# Design review: an antibody Fv against a Loigolactobacillus DUF2187 protein

The target is a DUF2187 domain-containing protein from Loigolactobacillus, possibly represented here by a single domain.

Target sequence: MAQSNHTAPEENEQSRRFTAGDQVQITKEQGIPDCIGTITKKYVNSALVKLEAGGKITPKIMEEINGRYVVSYRHLQKVQSEPENA

The site spans a helix, neighbouring strands and their flanking loops. The binder is an antibody Fv, numbered sequentially along each chain rather than by an antibody convention.

Starting sequences: VH: EVQLVESGGGLVQPGGSLRLSCVASGLTLSANPTSWVRQAPGKGLEWVSAITGYGDKTYYSDSVKGRFTISRDSSMNTLYLQMDSLRVEDTAVYFCARLNLAPSDDDDDDDLGKMYWGQGTLVTVSS VL: QSVVTQPPSVSAAPGQKVTISCSGGSFDSGDVMVSWYQQLPGTAPKLLIYDVNQRPSGIPDRFSGSKSGTSATLDITGLQTGDEADYYCGTYNLSRHVNVFGGGTKLTVL

Predicted complex (target, then binder):
Amino acid sequence: MAQSNHTAPEENEQSRRFTAGDQVQITKEQGIPDCIGTITKKYVNSALVKLEAGGKITPKIMEEINGRYVVSYRHLQKVQSEPENA
Amino acid sequence: EVQLVESGGGLVQPGGSLRLSCVASGLTLSANPTSWVRQAPGKGLEWVSAITGYGDKTYYSDSVKGRFTISRDSSMNTLYLQMDSLRVEDTAVYFCARLNLAPSDDDDDDDLGKMYWGQGTLVTVSS
Amino acid sequence: QSVVTQPPSVSAAPGQKVTISCSGGSFDSGDVMVSWYQQLPGTAPKLLIYDVNQRPSGIPDRFSGSKSGTSATLDITGLQTGDEADYYCGTYNLSRHVNVFGGGTKLTVL
Repeated sequence: MAQSNHTAPEENEQSRRFTAGDQVQITKEQGIPDCIGTITKKYVNSALVKLEAGGKITPKIMEEINGRYVVSYRHLQKVQSEPENA
Repeated sequence: EVQLVESGGGLVQPGGSLRLSCVASGLTLSANPTSWVRQAPGKGLEWVSAITGYGDKTYYSDSVKGRFTISRDSSMNTLYLQMDSLRVEDTAVYFCARLNLAPSDDDDDDDLGKMYWGQGTLVTVSS
Repeated sequence: QSVVTQPPSVSAAPGQKVTISCSGGSFDSGDVMVSWYQQLPGTAPKLLIYDVNQRPSGIPDRFSGSKSGTSATLDITGLQTGDEADYYCGTYNLSRHVNVFGGGTKLTVL
């Protein structure tokens, strides 16, 4: 990362499953309700996820976390895109 | 500015009770896990208890289970530790600590993954 | 809770380098953050390094962290007398929300 003060985080088996920009489902995270979001930044063992509002992710929660939360890769799954029929 | 300020420590006899408080400013406690960590005189750091963000799940070290209760009042931005059946071995400085899992503003990631600490409050359990 | 082990003490002269190890944690599990803390006498712990190798603003680059397998290390180069302190590694389990600390390492600058 050319503008980072640190070297890029080391990759491991869990982190290699994901890329910034991936849409992910968050489940079984004890500190945030189950929800969907988009990975904005990767760390060694976790990712910063921009959450989608809706359901249990209320406007109050979104305000308190400034829209983003750090989540262990173990609590993320990529959202499977539906095939395009056009 | 982020600050965590503990209070409620003091001298108490074995078998007694104390309630510690940790008031946060500059950050909201509700979204981020917060914990109590203690340090006996001349000893290292020992994790005591934690409470999660929006799920309010609580966790305790084996040394305090059944005697201590962690809780949080989000409206007061305050973390508590109710300590019952105190023992001499509980003598320590008790720190409030908060892991920052949410950014403090829109584009500043510098605080993520950081653990913030209070200055501690001394609990002395002695006859 | 996992057990995390550090050497009880290290020493070196000013200007030299020390390496402090932290072992026994589940650092490769994918849900454990490793951090390093400096504690000067009579003060609260101060964060030096978080998530293995990330350095907060205000921490000089002579402090650095890394991991290999089940071991994490803190390197301190260009030692100064003001670096004399206790150093703790701490692990944070993002799934269980538990901290496990090493026993601490006393650094003496001779």

Initially, VH CDR-H1 meets the target helix at E64, CDR-H2 lies along the target loop around Q30, and CDR-H3 follows the target strand carrying R68, Y69 and V70. VL reaches target V44, N45 and R74. Below, binder residues are marked VH or VL, and unmarked residues belong to the target.

Each step modifies the parent sequence, meaning the best design so far. All structures and outcomes are computed predictions of the interface, not measurements.

## The VL rim and the Q30 loop

In step 1, the VL D51T/H97Y variant is predicted to bind better and becomes the parent sequence. VL Y97 keeps histidine's contact with Q30 and adds hydrogen bonds to E29 and the Q30 backbone. VL T51 gives up a bond to the V44 backbone, and VL S95 loses its bond to H75. Tyrosine's longer reach may outweigh these losses, though neither replacement is tested alone.

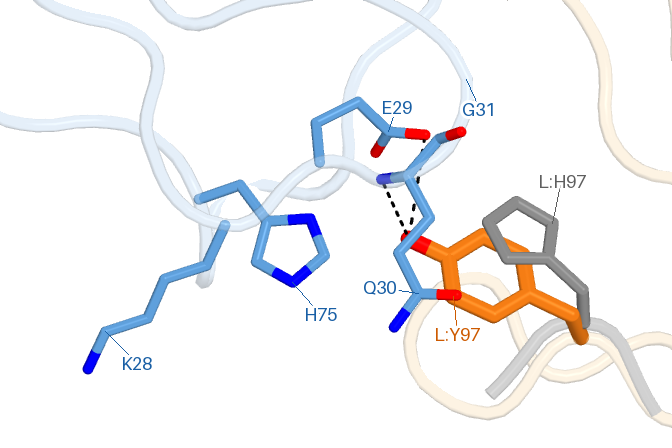
VL H97Y beside target E29, Q30 and H75, with the old side chain gray, the new one orange and target residues blue. Here and below, any dashes link polar atoms that lie close in one sampled model; the discussion ignores those that don't recur across predictions.

In step 2, VH G53R sharply lowers predicted affinity relative to the parent sequence. The glycine only grazes G31 and Y69, and with arginine the binder cannot be placed reliably. There may be no room for a large side chain.

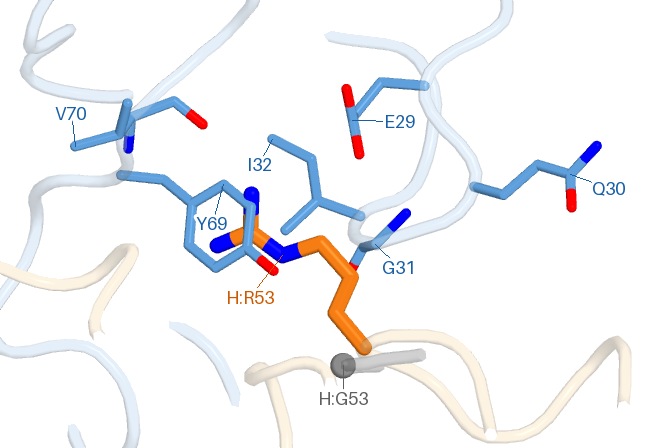
VH G53R, overlaid on the earlier pose, near target Q30, G31 and Y69.

When VL S29G/L94G is applied in step 3, binding should weaken greatly. In the parent, VL S29 lightly brushes R74, as VL L94 does N45, S46 and S72, among others. The variant has no dependable pose. Such faint contacts explain little, though the glycines may loosen both loops.

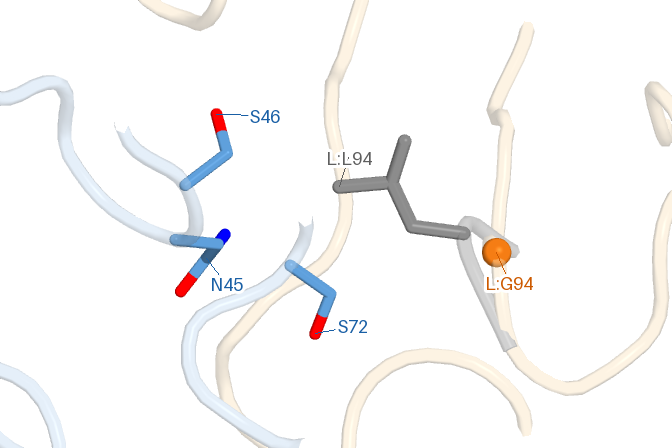
VL L94G, overlaid on the earlier pose, near target N45, S46 and S72.

## The helix and the adjoining loop

In step 4, the binder bearing VH A31I/VL L94N is expected to engage far less tightly than the parent sequence. VH A31 bonds to Y69 through its backbone, whereas isoleucine instead rests against I61, I65 and Y69. VL N94 stays marginal. VH T52 loses Q30 and VH A102 loses Y69, suggesting that added bulk displaces other contacts.

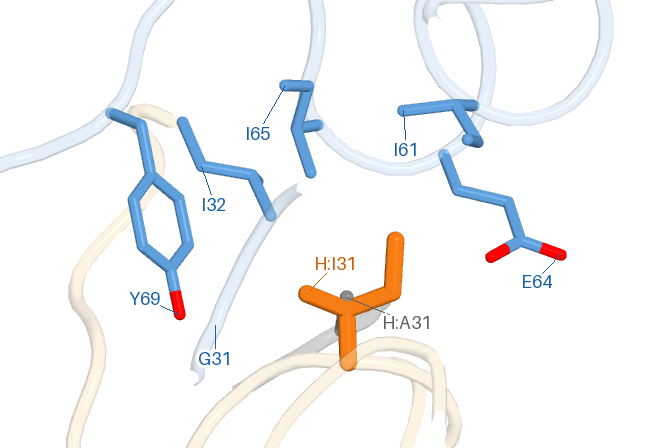
VH A31I among target I61, E64, I65 and Y69.

Step 5, VH Y54L/A102P, probably gives a far worse binder. In the parent, VH Y54 pairs backbones with G31 and lies against I32, P33 and I61, while VH A102 meets I65 and Y69. The variant's placement is uncertain. Losing the ring or constraining CDR-H3 with proline could each be responsible.

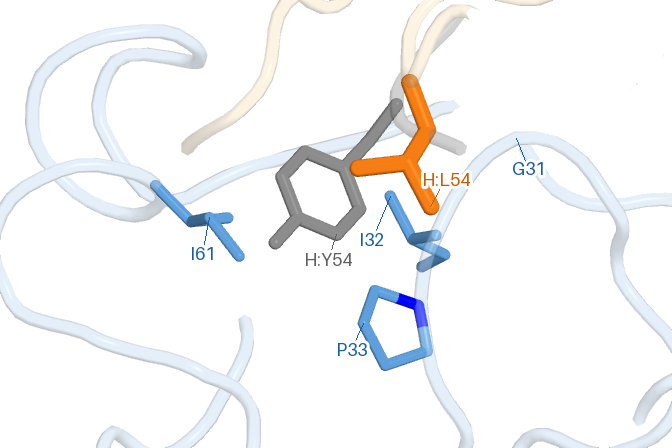
VH Y54L, overlaid on the earlier pose, beside target G31, I32, P33 and I61.

In step 6, the VH Y54F/K57R variant is predicted to bind far worse. Both replacements are conservative: VH Y54 loses only its hydroxyl, and VH K57, which touches Q30, keeps its charge. No reliable pose emerges, and the parent's contacts do not explain so large a drop.

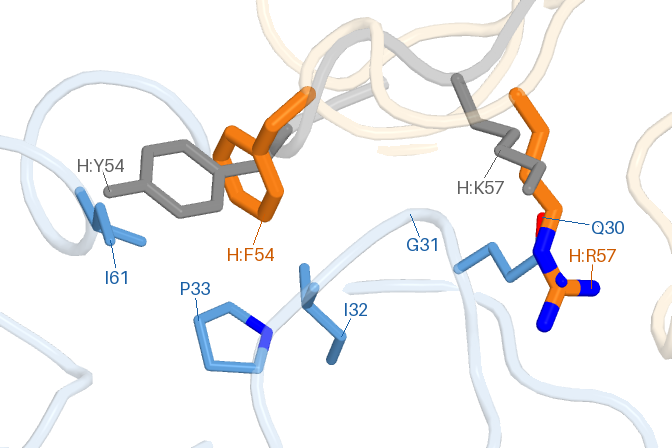
VH Y54F/K57R, overlaid on the earlier pose, beside target Q30, I32, P33 and I61.

In step 7, VH A31V/D110E lowers computed affinity far below the parent's. Valine touches E64, I65 and Y69 but loses the backbone bond to Y69, while VH position 110 has no stable contact either way. The binder shifts, breaking the bonds from VH T52 to Q30 and VH P103 to N66. Crowding near the helix is again plausible.

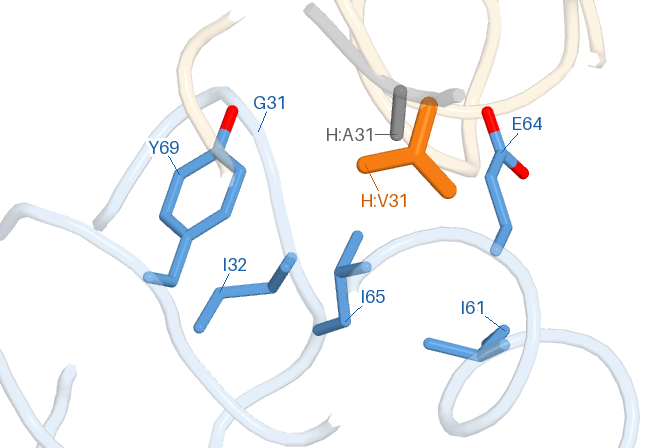
VH A31V among target E64, I65 and Y69.

## The strands and their flanking loops

With VL D31P in step 8, binding should weaken severely. The aspartate hydrogen-bonds to S72 and forms a salt bridge with R74. Proline's side chain can do neither and also restricts the backbone, which may explain why no convincing complex is found.

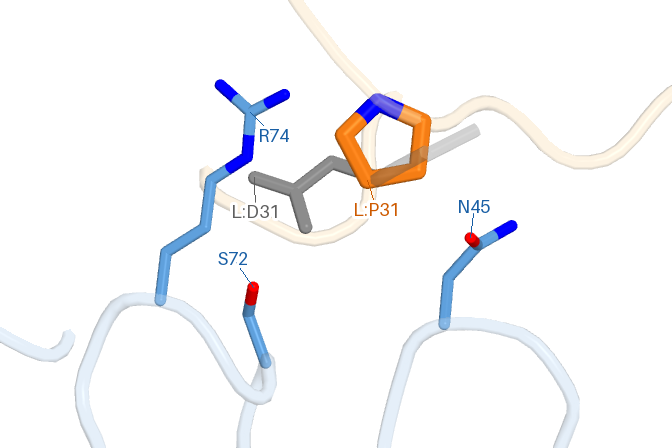
VL D31P near target N45, S72 and R74.

In step 9, the binder bearing VH Y54A/S104Y is modelled as engaging far less tightly than its parent. Alanine removes the ring covering I32, P33 and I61, while tyrosine adds bulk where the VH S104 backbone bonds to N66. Either could matter, and the new pose is unresolved.

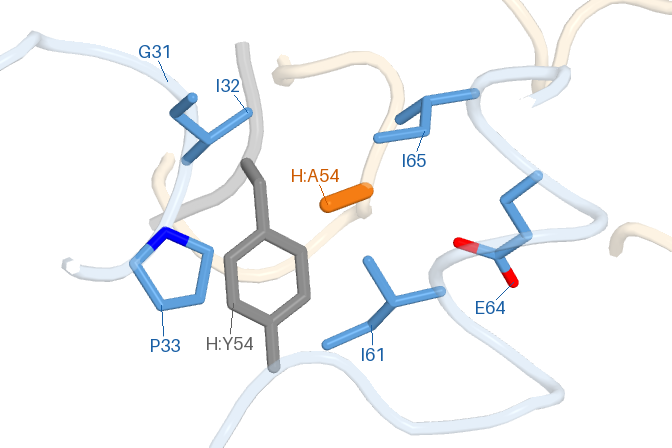
VH Y54A beside target G31, I32, P33 and I61.

Step 10, VH P103V/D106E, is probably a much poorer binder. VH P103 lies against R68 and makes a backbone hydrogen bond with N66, as VH D106 does with R68. The variant cannot be positioned with confidence, perhaps because these bonds depend on a precise loop shape.

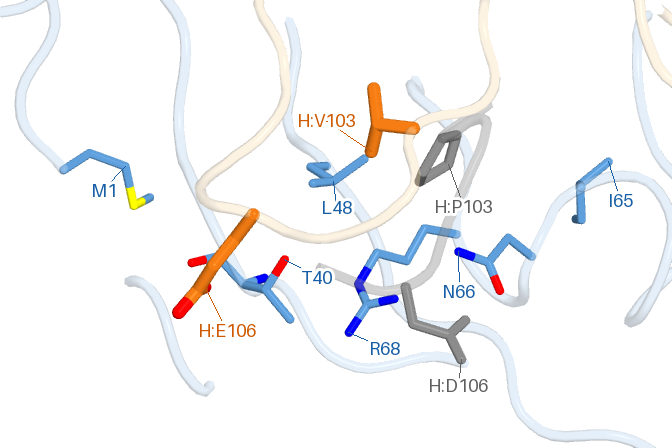
VH P103V/D106E near target L48, N66 and R68.

In step 11, the VH D110Q/VL D31E variant is predicted to bind worse. VL E31 retains the R74 salt bridge but loses the S72 bond, suggesting that length matters as well as charge. VH Q110 makes no lasting contact. Elsewhere, VH L112 gains Y43 while VH P103 loses its bond to N66.

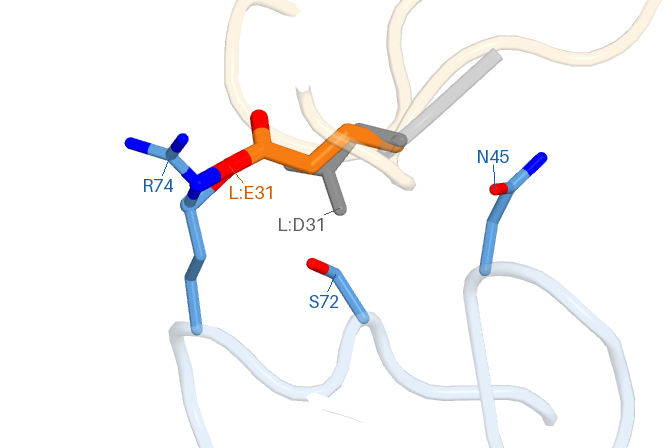
VL D31E near target N45, S72 and R74.

In step 12, VH D110E/VL L94F greatly lowers predicted affinity from the parent's level. VH E110 remains unengaged, and phenylalanine merely skims S46, where leucine skims a broader patch. These contacts leave the size of the loss unexplained.

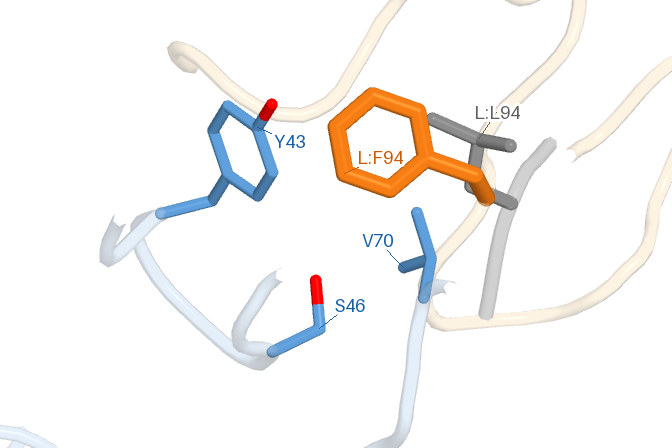
VL L94F, with the old binder overlaid on the new pose, near target Y43, S46 and V70.

When VH L101I/VL G30D is applied in step 13, binding should become far weaker. VH L101 lies on Y69 and V70 and pairs backbones with V70, while VL G30 makes a backbone bond with N45. No trustworthy pose results. Isoleucine's branching near the main chain, or the loss of glycine's flexibility, could disturb those bonds.

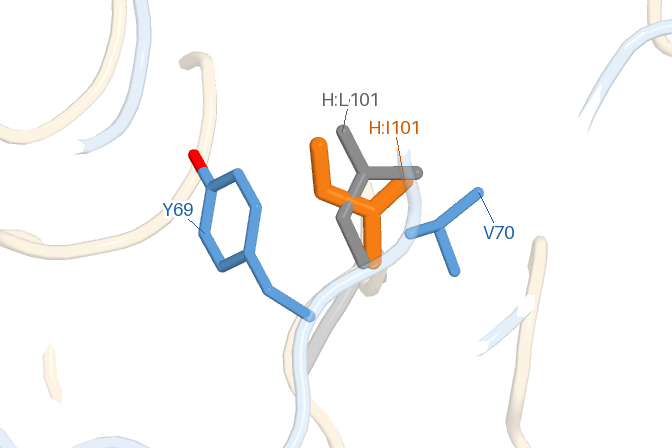
VH L101I beside target Y69 and V70.

## The VH face from Q30 to E64

In step 14, the binder bearing VH G55R/L101Q is expected to engage more tightly than the parent sequence, and both replacements carry forward. Where glycine has no stable contact, VH R55 lies against K28 and Q30, bonds to the E29 and Q30 backbones, and forms a salt bridge with D34. VH Q101 keeps the Y69 contact and V70 backbone pairing, and its amide also bonds to that backbone. Both appear to satisfy exposed polar groups, so neither earns sole credit.

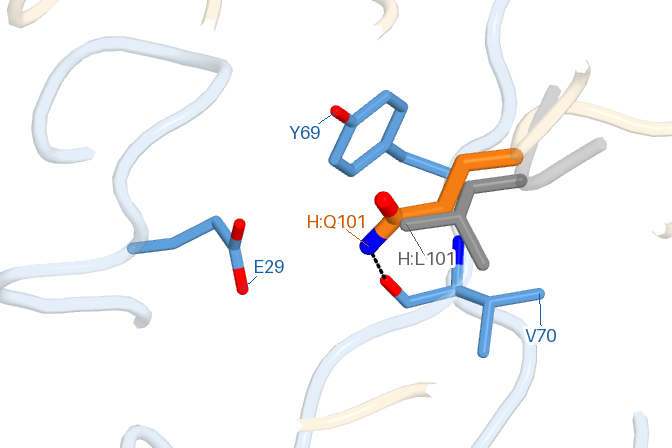
VH L101Q beside target E29, Y69 and V70.

Step 15, VH N100R, probably gives a better binder and becomes the parent sequence. Asparagine makes no persistent contact, whereas arginine reaches the E64 backbone, and VH Y54 also settles against G31. A long hydrogen-bond donor seems to suit this gap.

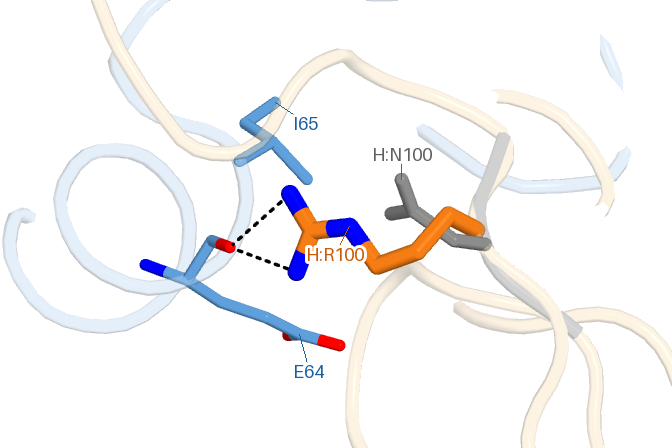
VH N100R beside target E64 and I65.

In step 16, the VH A31K/D106T variant is predicted to bind far worse. Lysine gains helix contacts and a salt bridge with E64, and VH T106 gains a backbone bond with R68. However, VH positions 30, 31 and 32 lose their backbone bonds with E64, and VH T28 leaves K60. The new charge pair apparently cannot repay the disrupted network.

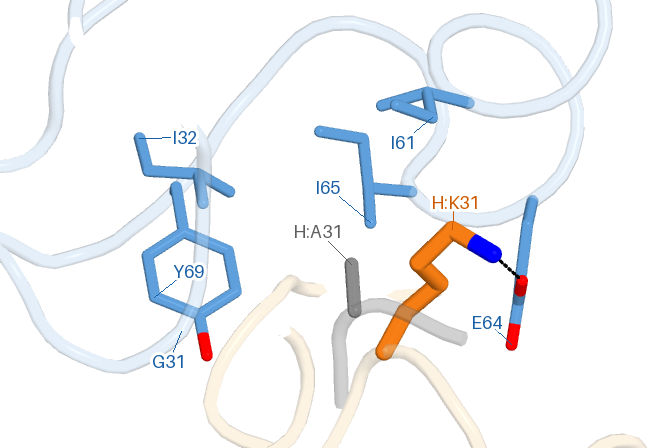
VH A31K among target I61, E64, I65 and Y69.

In step 17, VH T28R/Y54E lowers modelled affinity relative to the parent sequence. VH R28 keeps E64 but loses K60, and VH T52 loses its Q30 bond. VH E54 preserves the loop contacts and touches I61, but sits near the negative E64. Like-charge repulsion may contribute at either replacement.

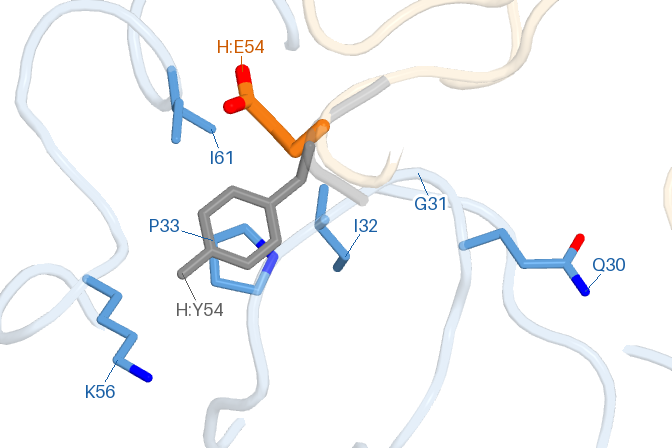
VH Y54E beside target G31, I32, P33 and I61.

With VH T28S/R100L in step 18, binding should weaken. Serine keeps E64 but loses K60, leucine cannot reproduce arginine's bond to the E64 backbone, and VH S30 also loses a bond to E64. A looser hold on the helix is the likely cause.

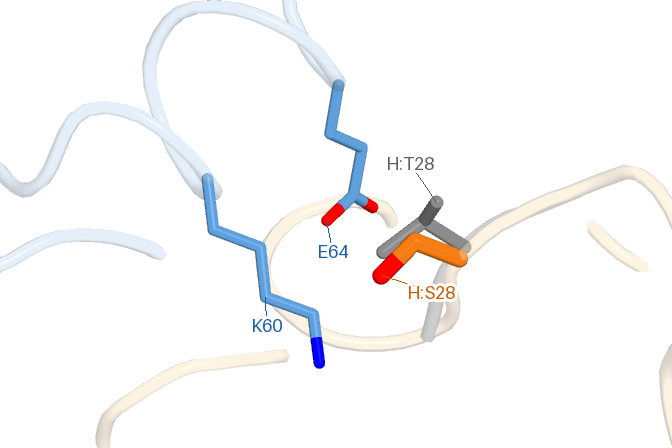
VH T28S beside target K60 and E64.

## The whole interface

The best design comes from step 15 and carries VH G55R/N100R/L101Q with VL D51T/H97Y. It is predicted to bind far better than the start, with a confidently modelled interface.

Final sequences: VH: EVQLVESGGGLVQPGGSLRLSCVASGLTLSANPTSWVRQAPGKGLEWVSAITGYRDKTYYSDSVKGRFTISRDSSMNTLYLQMDSLRVEDTAVYFCARLRQAPSDDDDDDDLGKMYWGQGTLVTVSS VL: QSVVTQPPSVSAAPGQKVTISCSGGSFDSGDVMVSWYQQLPGTAPKLLIYTVNQRPSGIPDRFSGSKSGTSATLDITGLQTGDEADYYCGTYNLSRYVNVFGGGTKLTVL

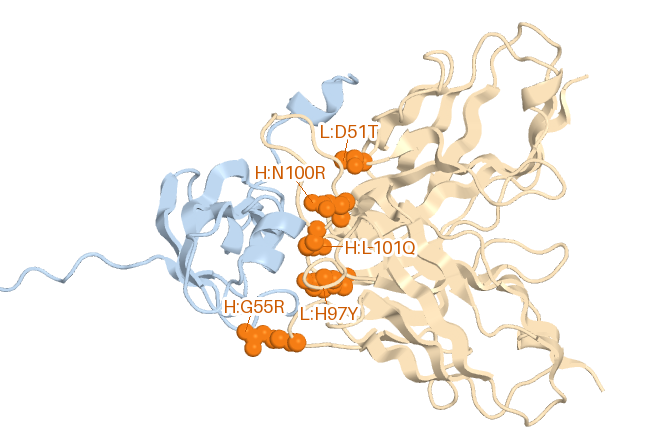
The final complex, with the target pale blue, the binder pale orange and side chains that differ from the start as orange spheres.

The predictions favor a binder that hydrogen-bonds to the target's exposed backbone through long polar side chains. VH R100 at E64 is the only gain isolated by a single replacement. VH R55 at the Q30 loop, VH Q101 along V70 and VL Y97 beside E29 each arrive as part of a favorable pair.

Around these, the predictions favor small residues at VH A31 and G53, threonine at VH 28, tyrosine at VH 54, leucine at VL 94 and aspartate at VL 31, which meets V44 and N45 in the final model. The clearest things to avoid are arginine at VH 53 and proline at VL 31. Paired replacements also argue against enlarging VH A31, altering VH A102 through S104, or placing an acid near E64. Extra side-chain contact appears to be a poor trade when it costs the backbone bonds of CDR-H1.